# Fitting a nanobody to an Imm35 domain protein

How does a binder cover greasy side chains when charged ones sit right beside them? Burying leucine is usually favorable, but taking water away from glutamate, lysine or arginine costs energy unless a polar partner replaces it. This site, on an Immunity protein 35 domain-containing protein from Actinomycetes, mixes both kinds of surface across helices, loops and a strand.

The target sequence, possibly one domain of the protein: MLTEDEARGLVLKELAQPAREMNLDHAISRVETVSFGWVFYWCARQDIGRPAGRRPTLGGNGPFLVDRENGRLIRTATSKPVAQQITDYERRLRHEAHARNAAAKHAVQQ

The starting nanobody: QVQLVESGGGLVQAGGSLRLSCAASGITDDFNIMAWYRQDPGKQRALVARIIKDFLPSYDDSVKGRFTISRDNAKNTVHLQMNSLKPEDTAVYYCNAKDGVTNENYWGQGTQVTVSS

This is the structural model for those sequences.
């Protein structure tokens, strides 16, 4: 299993992309624990601690999902709610687990 | 079929160096975690070093600063550069790869490292 620090390292590597910056550093603003791992929210560094209701410097930034078991890193789309994308990934994991169990039962029965 | 083939083990004097290599075949983009383990007689395999993707390594404290893990994703090859070797580094070393879809662990057959004083 990954540690949270390892997952943070994966996200920070992705945030280091210089081609999209408007002379802004990116920073992780919040981390949530979920069933499969973590959700990493991020923003422009100057927006860390910005009061609610103030306009952020960078908009339209989806959080990253990191799976603790396999190290998958998923950048969420801004076109869907984050909660739906978390649920979609949980459904993918259940499908993969069912496929594993079906394959294991078949191998035993032969 | 996933296959891992280790190479680079052997006999070396203390203070010397070895480079272990692991050629992986049959792996997919969901193999994000690869590692080197060691096994002493009568003990469970112990993690020596692990790499996530091709850039995020971690090490057992006993090898930090002496060993370096690296991965070439284009060739699906993992290396362990072992420097400043000590007699206590003597063990069988195993390559490990984890399938992110099935959570199955795949192992090589092992390569012996022997460090003489």
């Amino acid at each position: 299993m990954l540690t949270e620090d390892e997952a943070r390292g994966l996200v920070l590597k992705e945030l280091a992309q210089p081609a999209r910056e408007m002379n802004l550093d990116h920073a992780i603003s919040r981390v949530e624990t979920v069933s499969f791992g973590w959700v990493f929210y991020w923003c422009a560094r100057q927006d860390i601690g910005r009061p609610a209701g103030r306009r952020p410097t960078l908009g339209g930034n989806g959080p990253f999902l990191v799976d603790r078991e396999n190290g998958r890193l998923i950048r969420t789309a801004t076109s869907k709610p984050v909660a739906q994308q978390i649920t979609d990934y949980e459904r993918r994991l259940r499908h993969e687990a069912h496929a594993r169990n079906a394959a294991a039962k078949h191998a035993v029965q032969q | 079929q996933v296959q891992l083939v280790e190479s680079g083990g052997g006999l070396v004097q203390a203070g010397g160096s070895l480079r272990l290599s692991c050629a992986a075949s049959g792996i997919t983009d969901d193999f994000n975690i690869m590692a080197w383990y060691r096994q002493d007689p009568g003990k469970q395999r112990a993690l020596v070093a692990r790499i996530i993707k091709d850039f995020l390594p971690s090490y057992d404290d006993s090898v930090k600063g002496r060993f370096t893990i690296s991965r070439d994703n284009a060739k699906n090859t993992v290396h362990l550069q072992m420097n400043s070797l000590k007699p206590e580094d003597t063990a069988v070393y195993y390559c490990n790869a984890k399938d992110g879809v099935t959570n199955e662990n795949y192992w090589g057959q092992g390569t012996q490292v022997t460090v003489s004083s």

Every structure and binding effect here is predicted by computation rather than measured at the bench. Residues are numbered sequentially along each chain, without an antibody numbering scheme.

At the start, the binder's CDR2 loop faces the target's N-terminus and the helix carrying E6, L10 and K13. CDR1 lies mainly against target N70 to R72, while CDR3 reaches target E69, N70, E96 and R100. Each candidate is built on the current lead, the best design so far, and compared with it.

## L56M

Binder L56 in CDR2 rests against target E6, G9 and L10. What happens when methionine takes its place?

The modelled interface improves, and L56M joins the current lead. M56 touches the same residues, perhaps fitting them better with its flexible chain. Elsewhere, binder N103 gains a hydrogen bond to target N70, while binder D30 loses its salt bridge to target R72 and binder V101 its backbone hydrogen bond to target R100.

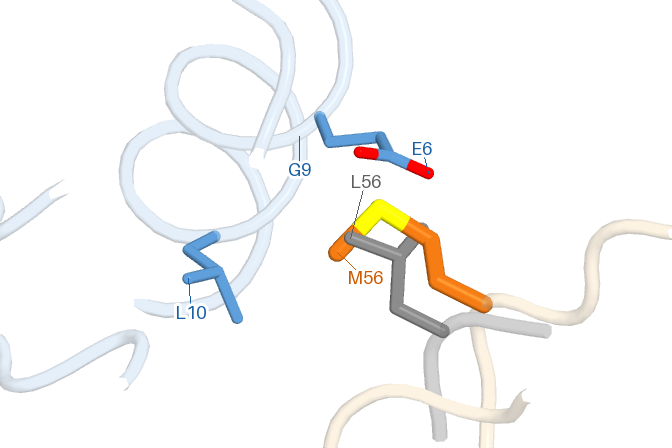
L56M, with the old side chain in gray, the new in orange, and target E6, G9 and L10 in blue. Each close-up shows one of several predicted models, with close polar atoms joined by dashes; some don't hold up in repeat predictions, and the text doesn't count them.

## K98T

In CDR3, binder K98 lies against target E69, forming a salt bridge and a hydrogen bond to its backbone. How does threonine fare here?

It scores far below the current lead, with no reliable binding pose. Threonine is short and neutral, so it probably cannot supply either bond.

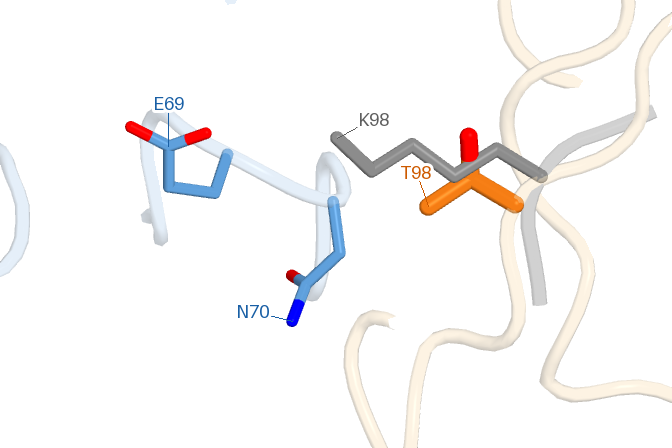
K98T beside target E69 and N70.

## R50Q

Binder R50 in CDR2 hydrogen-bonds to the backbone of target M1 and forms a salt bridge with target E6. What does glutamine do in this position?

The predicted loss is large, and the binder's placement becomes uncertain. Glutamine can still donate hydrogen bonds, which suggests that arginine's charge or reach matters.

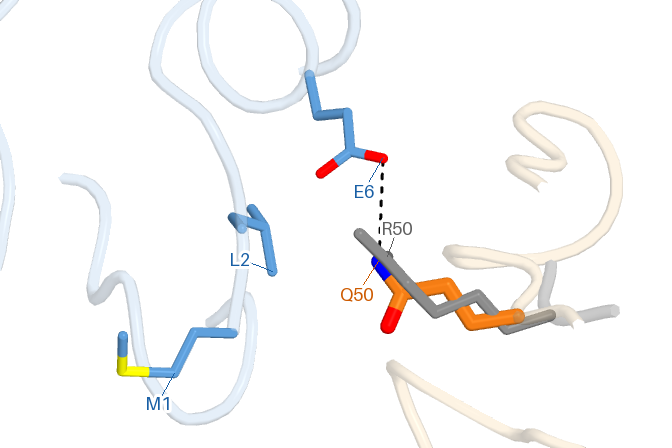
R50Q with target M1, L2 and E6.

## F55E

The ring of binder F55 in CDR2 covers target L10 and K13. What comes of putting glutamate next to that lysine?

The candidate ranks far worse, and no dependable complex emerges. Any attraction to target K13 apparently fails to repay the loss of nonpolar cover over L10.

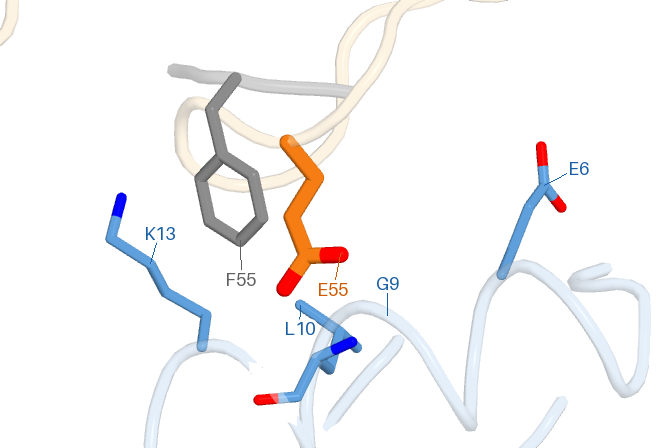
F55E laid onto the earlier design's pose, with target E6, G9, L10 and K13.

## I52M

Binder I52, also in CDR2, nestles among target L2, E6 and L10. How does methionine suit this spot?

The substitution is predicted to be severely damaging, leaving the binding mode unresolved. Both residues are hydrophobic, so isoleucine's compact, branched shape is probably what counts.

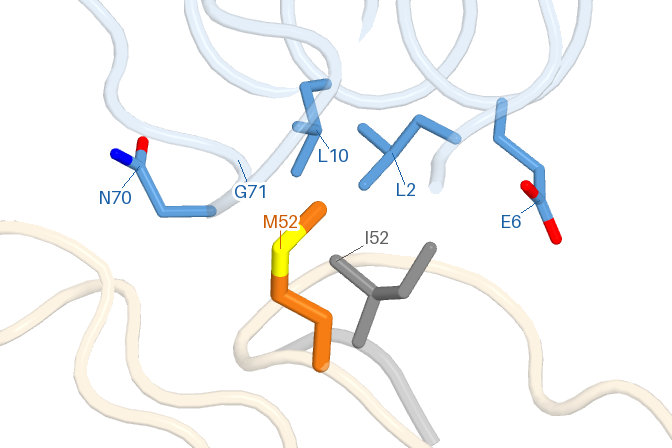
I52M overlaid on the earlier pose, among target L2, E6, L10, N70 and G71.

## R50H

What if histidine takes over from binder R50, the partner of target M1 and E6?

The modelled interface deteriorates sharply, and the pose is no longer trustworthy. Histidine is shorter and mostly uncharged at neutral pH, so it likely pairs poorly with target E6.

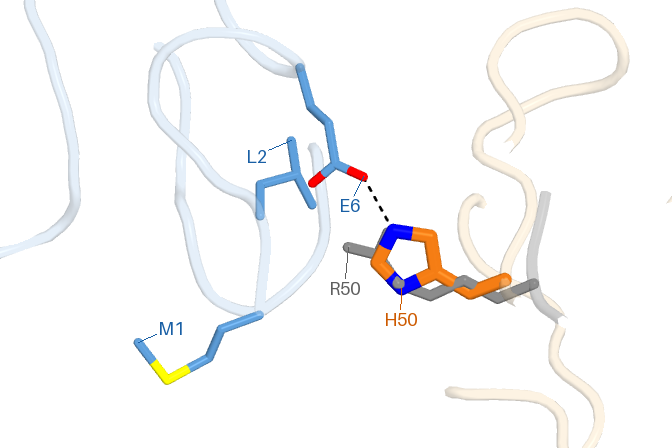
R50H near target M1, L2 and E6.

## T102N

Binder T102 in CDR3 uses its backbone to hydrogen-bond with target R100. Does changing the side chain to asparagine matter?

It brings a predicted loss. N102 only grazes target R100, and the bond is gone. Threonine's branching may help hold this version of the loop in position.

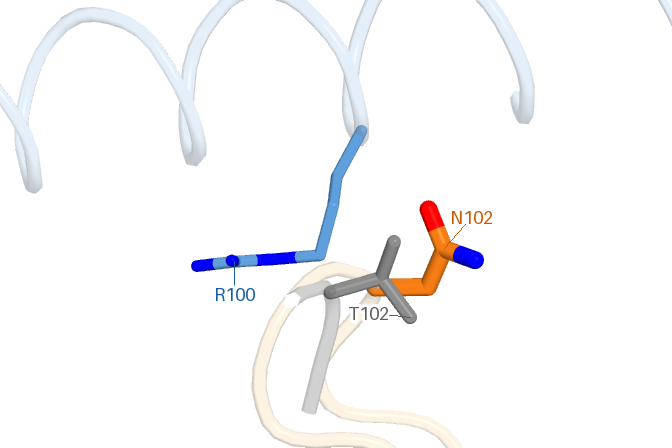
T102N next to target R100.

## N32D/F55I/S58H/K98S

Binder N32 in CDR1 hydrogen-bonds to the backbone of target N70 and touches G71. Binder F55 covers target L10 and K13, binder S58 brushes target E6, and binder K98 pairs with target E69. What follows when all four change?

The combination scores far below the current lead and cannot be placed with confidence. Losing the lysine's salt bridge may contribute, but no single substitution can be blamed.

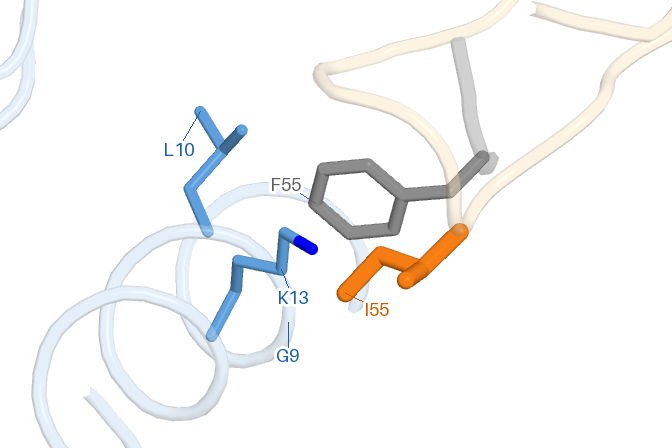
F55I, one of this candidate's substitutions, with target G9, L10 and K13.

## N32F/I33P/M56L/T102D

Binder N32 meets target N70 and G71, and its neighbor I33 touches target L2 and N70. Binder M56 sits on the helix around target G9, while binder T102 bonds to target R100. How does a change across all three loops turn out?

It is predicted to be very damaging, and no convincing pose appears. Phenylalanine lacks asparagine's hydrogen-bonding group and proline constrains the backbone, so CDR1 may be disturbed, though the effects cannot be separated.

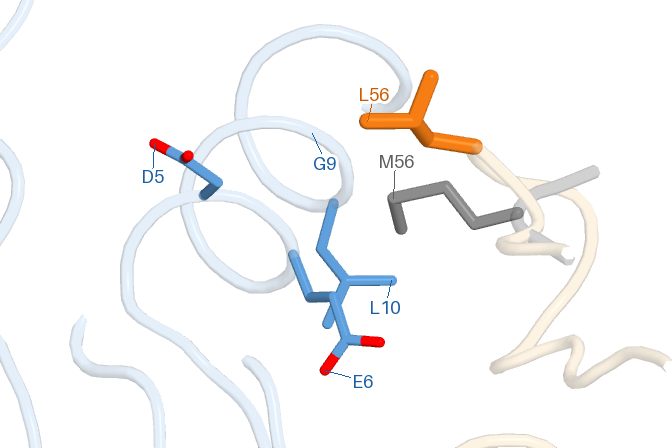
M56L from this combination, beside target D5, E6, G9 and L10.

## K98N

Asparagine offers an amide where binder K98 offers a charge to target E69. What does that exchange yield?

The result is a large predicted loss. N98 makes only glancing contact with target E69 and N70, presumably lacking the length and charge to keep lysine's bonds.

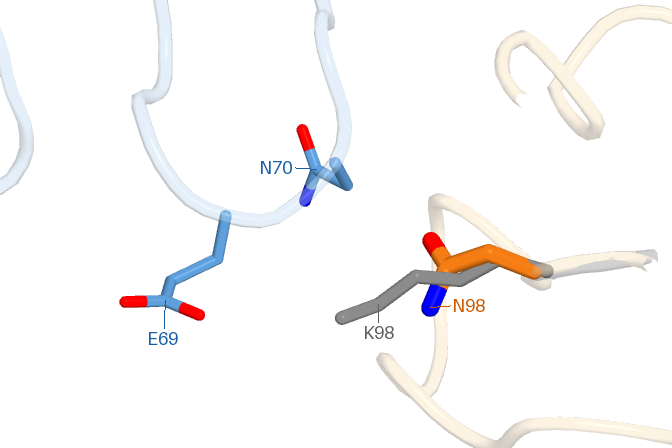
K98N with target E69 and N70.

## S58N

Binder S58 in CDR2 hydrogen-bonds to target E6 in the starting design but only brushes it in the current lead. What does the longer asparagine make of this position?

This candidate ranks worse. N58 is just as marginal against target E6, so the contacts do not explain the decline.

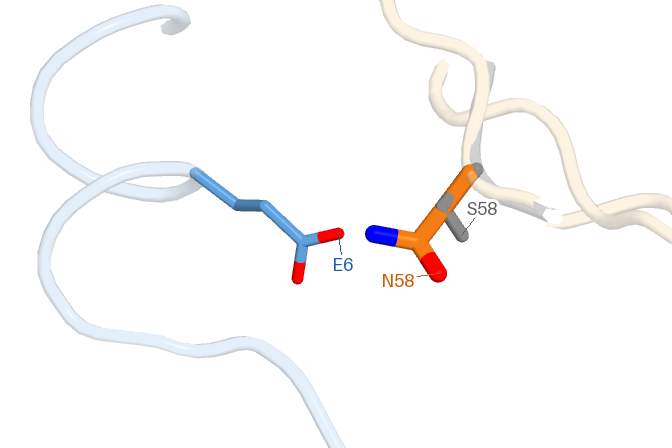
S58N beside target E6.

## R50I

Binder R50 bonds to target M1 and E6, close to the nonpolar target L2. How does a hydrophobic isoleucine perform there?

It scores far below the current lead, with no settled pose. Like glutamine and histidine, it lacks a long, positively charged side chain, the likeliest common explanation.

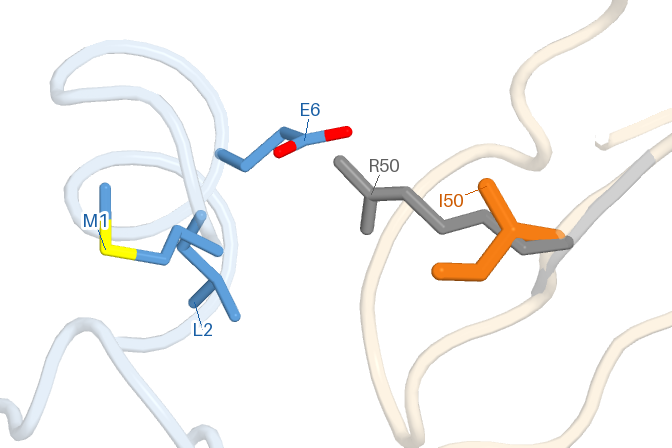
R50I superposed on the earlier pose, with target M1, L2 and E6.

## K53R/K98T/V101S/T102D

Binder K53 in CDR2 skims target L10, and binder V101 skims target R72 and E96. Binder K98 holds target E69, and binder T102 bonds to target R100. What happens when these four change together?

The modelled interface improves, and all four substitutions enter the current lead. R53 lies against target L10 and hydrogen-bonds to the backbone of target G71. T98 rests on target N70, the S101 backbone bonds to target R72, and D102 lightly touches target R72 and E96.

Neighbors change partners too. Binder N103 gains a hydrogen bond to target E96 and a backbone bond to target R100, binder E104 forms a salt bridge with that arginine, and binder G100 loses its backbone bond to target N70. K98T alone is a large predicted loss, so its companions apparently compensate, perhaps through this rearranged network.

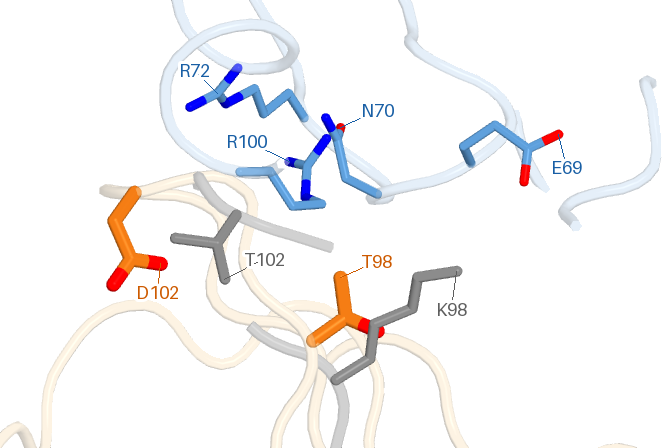
K98T and T102D with target E69, N70, R72 and R100.

## T98I

Binder T98 now leans on target N70. What changes with isoleucine, which is similarly branched but has no hydroxyl?

The substitution is predicted to be tolerated, ranking about the same, and the current lead keeps threonine. I98 also leans on target N70, suggesting that the hydroxyl adds little.

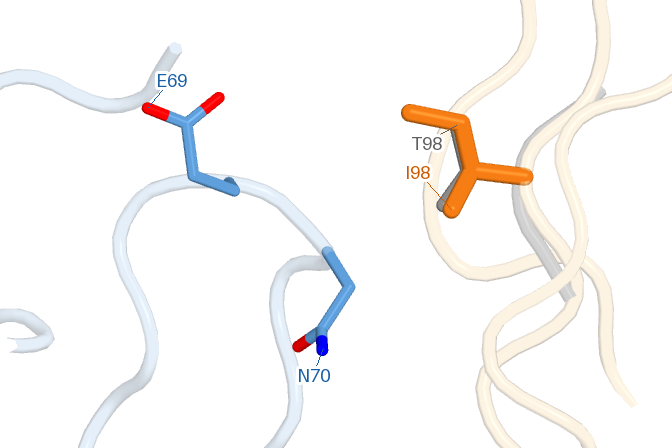
T98I near target E69 and N70.

## N32L/M56L/T98K/N103G

Binder N32 meets target N70 and G71, binder M56 covers target E6, G9 and L10, and binder T98 touches target N70. Binder N103 engages target N70, R72, E96 and R100. What comes of replacing both asparagines while restoring the original residues at 56 and 98?

The candidate ranks far worse, and its position on the target is uncertain. Removing the amides plausibly strips hydrogen bonds from around target N70, although the reversions may also contribute.

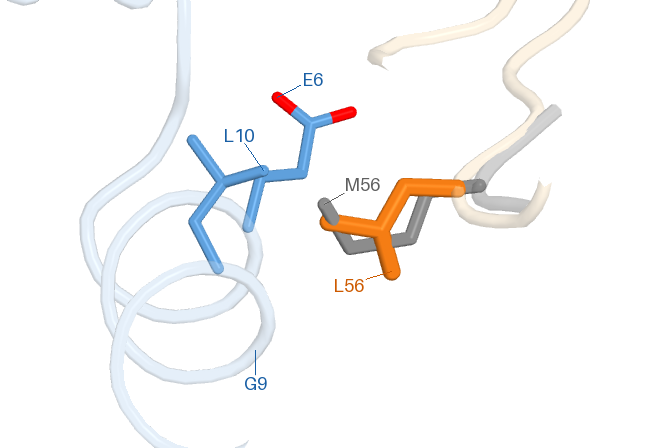
The M56L part of this candidate, with target E6, G9 and L10.

## G100Y

Binder G100 in CDR3 now makes a backbone hydrogen bond to target R72. What does a tyrosine side chain bring?

The modelled interface deteriorates greatly. Y100 keeps that bond, lies against target G71 and R72, and hydrogen-bonds to the G71 backbone. However, binder R53 loses its own bond to target G71, and binder N103 loses its packing against target N70. The ring seems to win its contacts by displacing more useful ones.

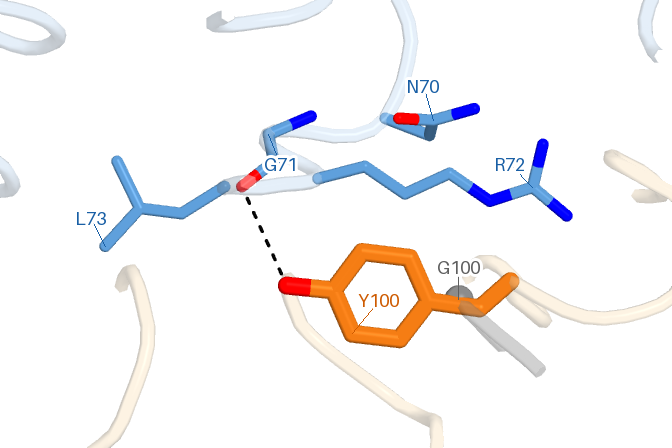
G100Y among target N70, G71, R72 and L73.

## F31L

Binder F31 in CDR1 has no persistent contact with the target. Does leucine there make a difference?

It is predicted to be advantageous and joins the current lead. L31 makes no steady contact either, and binder I33 stops touching target N70, so the contacts do not explain the gain.

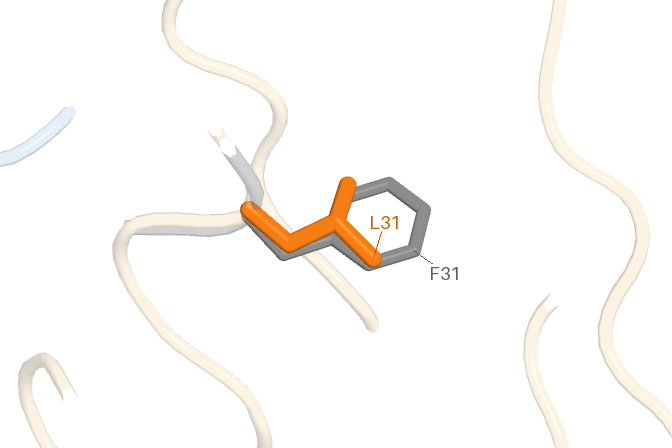
F31L, with no target residue close enough to be drawn.

## F31L/K53R/L56M/K98T/V101S/T102D

The best design overall carries these six substitutions. It ranks far better than the start, and its interface is predicted with confidence.

Its sequence: QVQLVESGGGLVQAGGSLRLSCAASGITDDLNIMAWYRQDPGKQRALVARIIRDFMPSYDDSVKGRFTISRDNAKNTVHLQMNSLKPEDTAVYYCNATDGSDNENYWGQGTQVTVSS

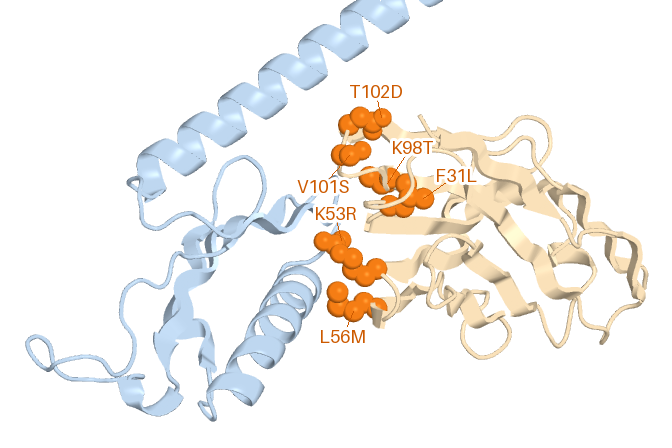
The whole final complex, with the target in pale blue, the binder in pale orange and side chains that differ from the start as orange spheres.

What, then, does this target want? In CDR2, the predictions favor a long cation, R50, for target E6 and the M1 backbone, beside nonpolar cover for the patch around target L2 and L10: branched I52, aromatic F55 and flexible M56. At the edges, binder R53 reaches the backbone of target G71, and binder D54 pairs with target K13.

Across the rest of the site, the favored design relies largely on polar partners. Binder N32 and N103 offer amides to target N70, with N103 also bonding to target E96 and R100, and binder E104 supplies a negative charge for target R100. Binder position 98 depends on context, favoring lysine for target E69 in the original loop but accepting threonine or isoleucine once its surroundings change. Away from the contacts, leucine is favored over phenylalanine at binder position 31.

On the binder, the predictions argue against shortening or neutralizing R50, putting methionine at 52, placing an acid at 55, or crowding G100 with a ring. They also disfavor asparagine at 58 and, in the original loop, at 102.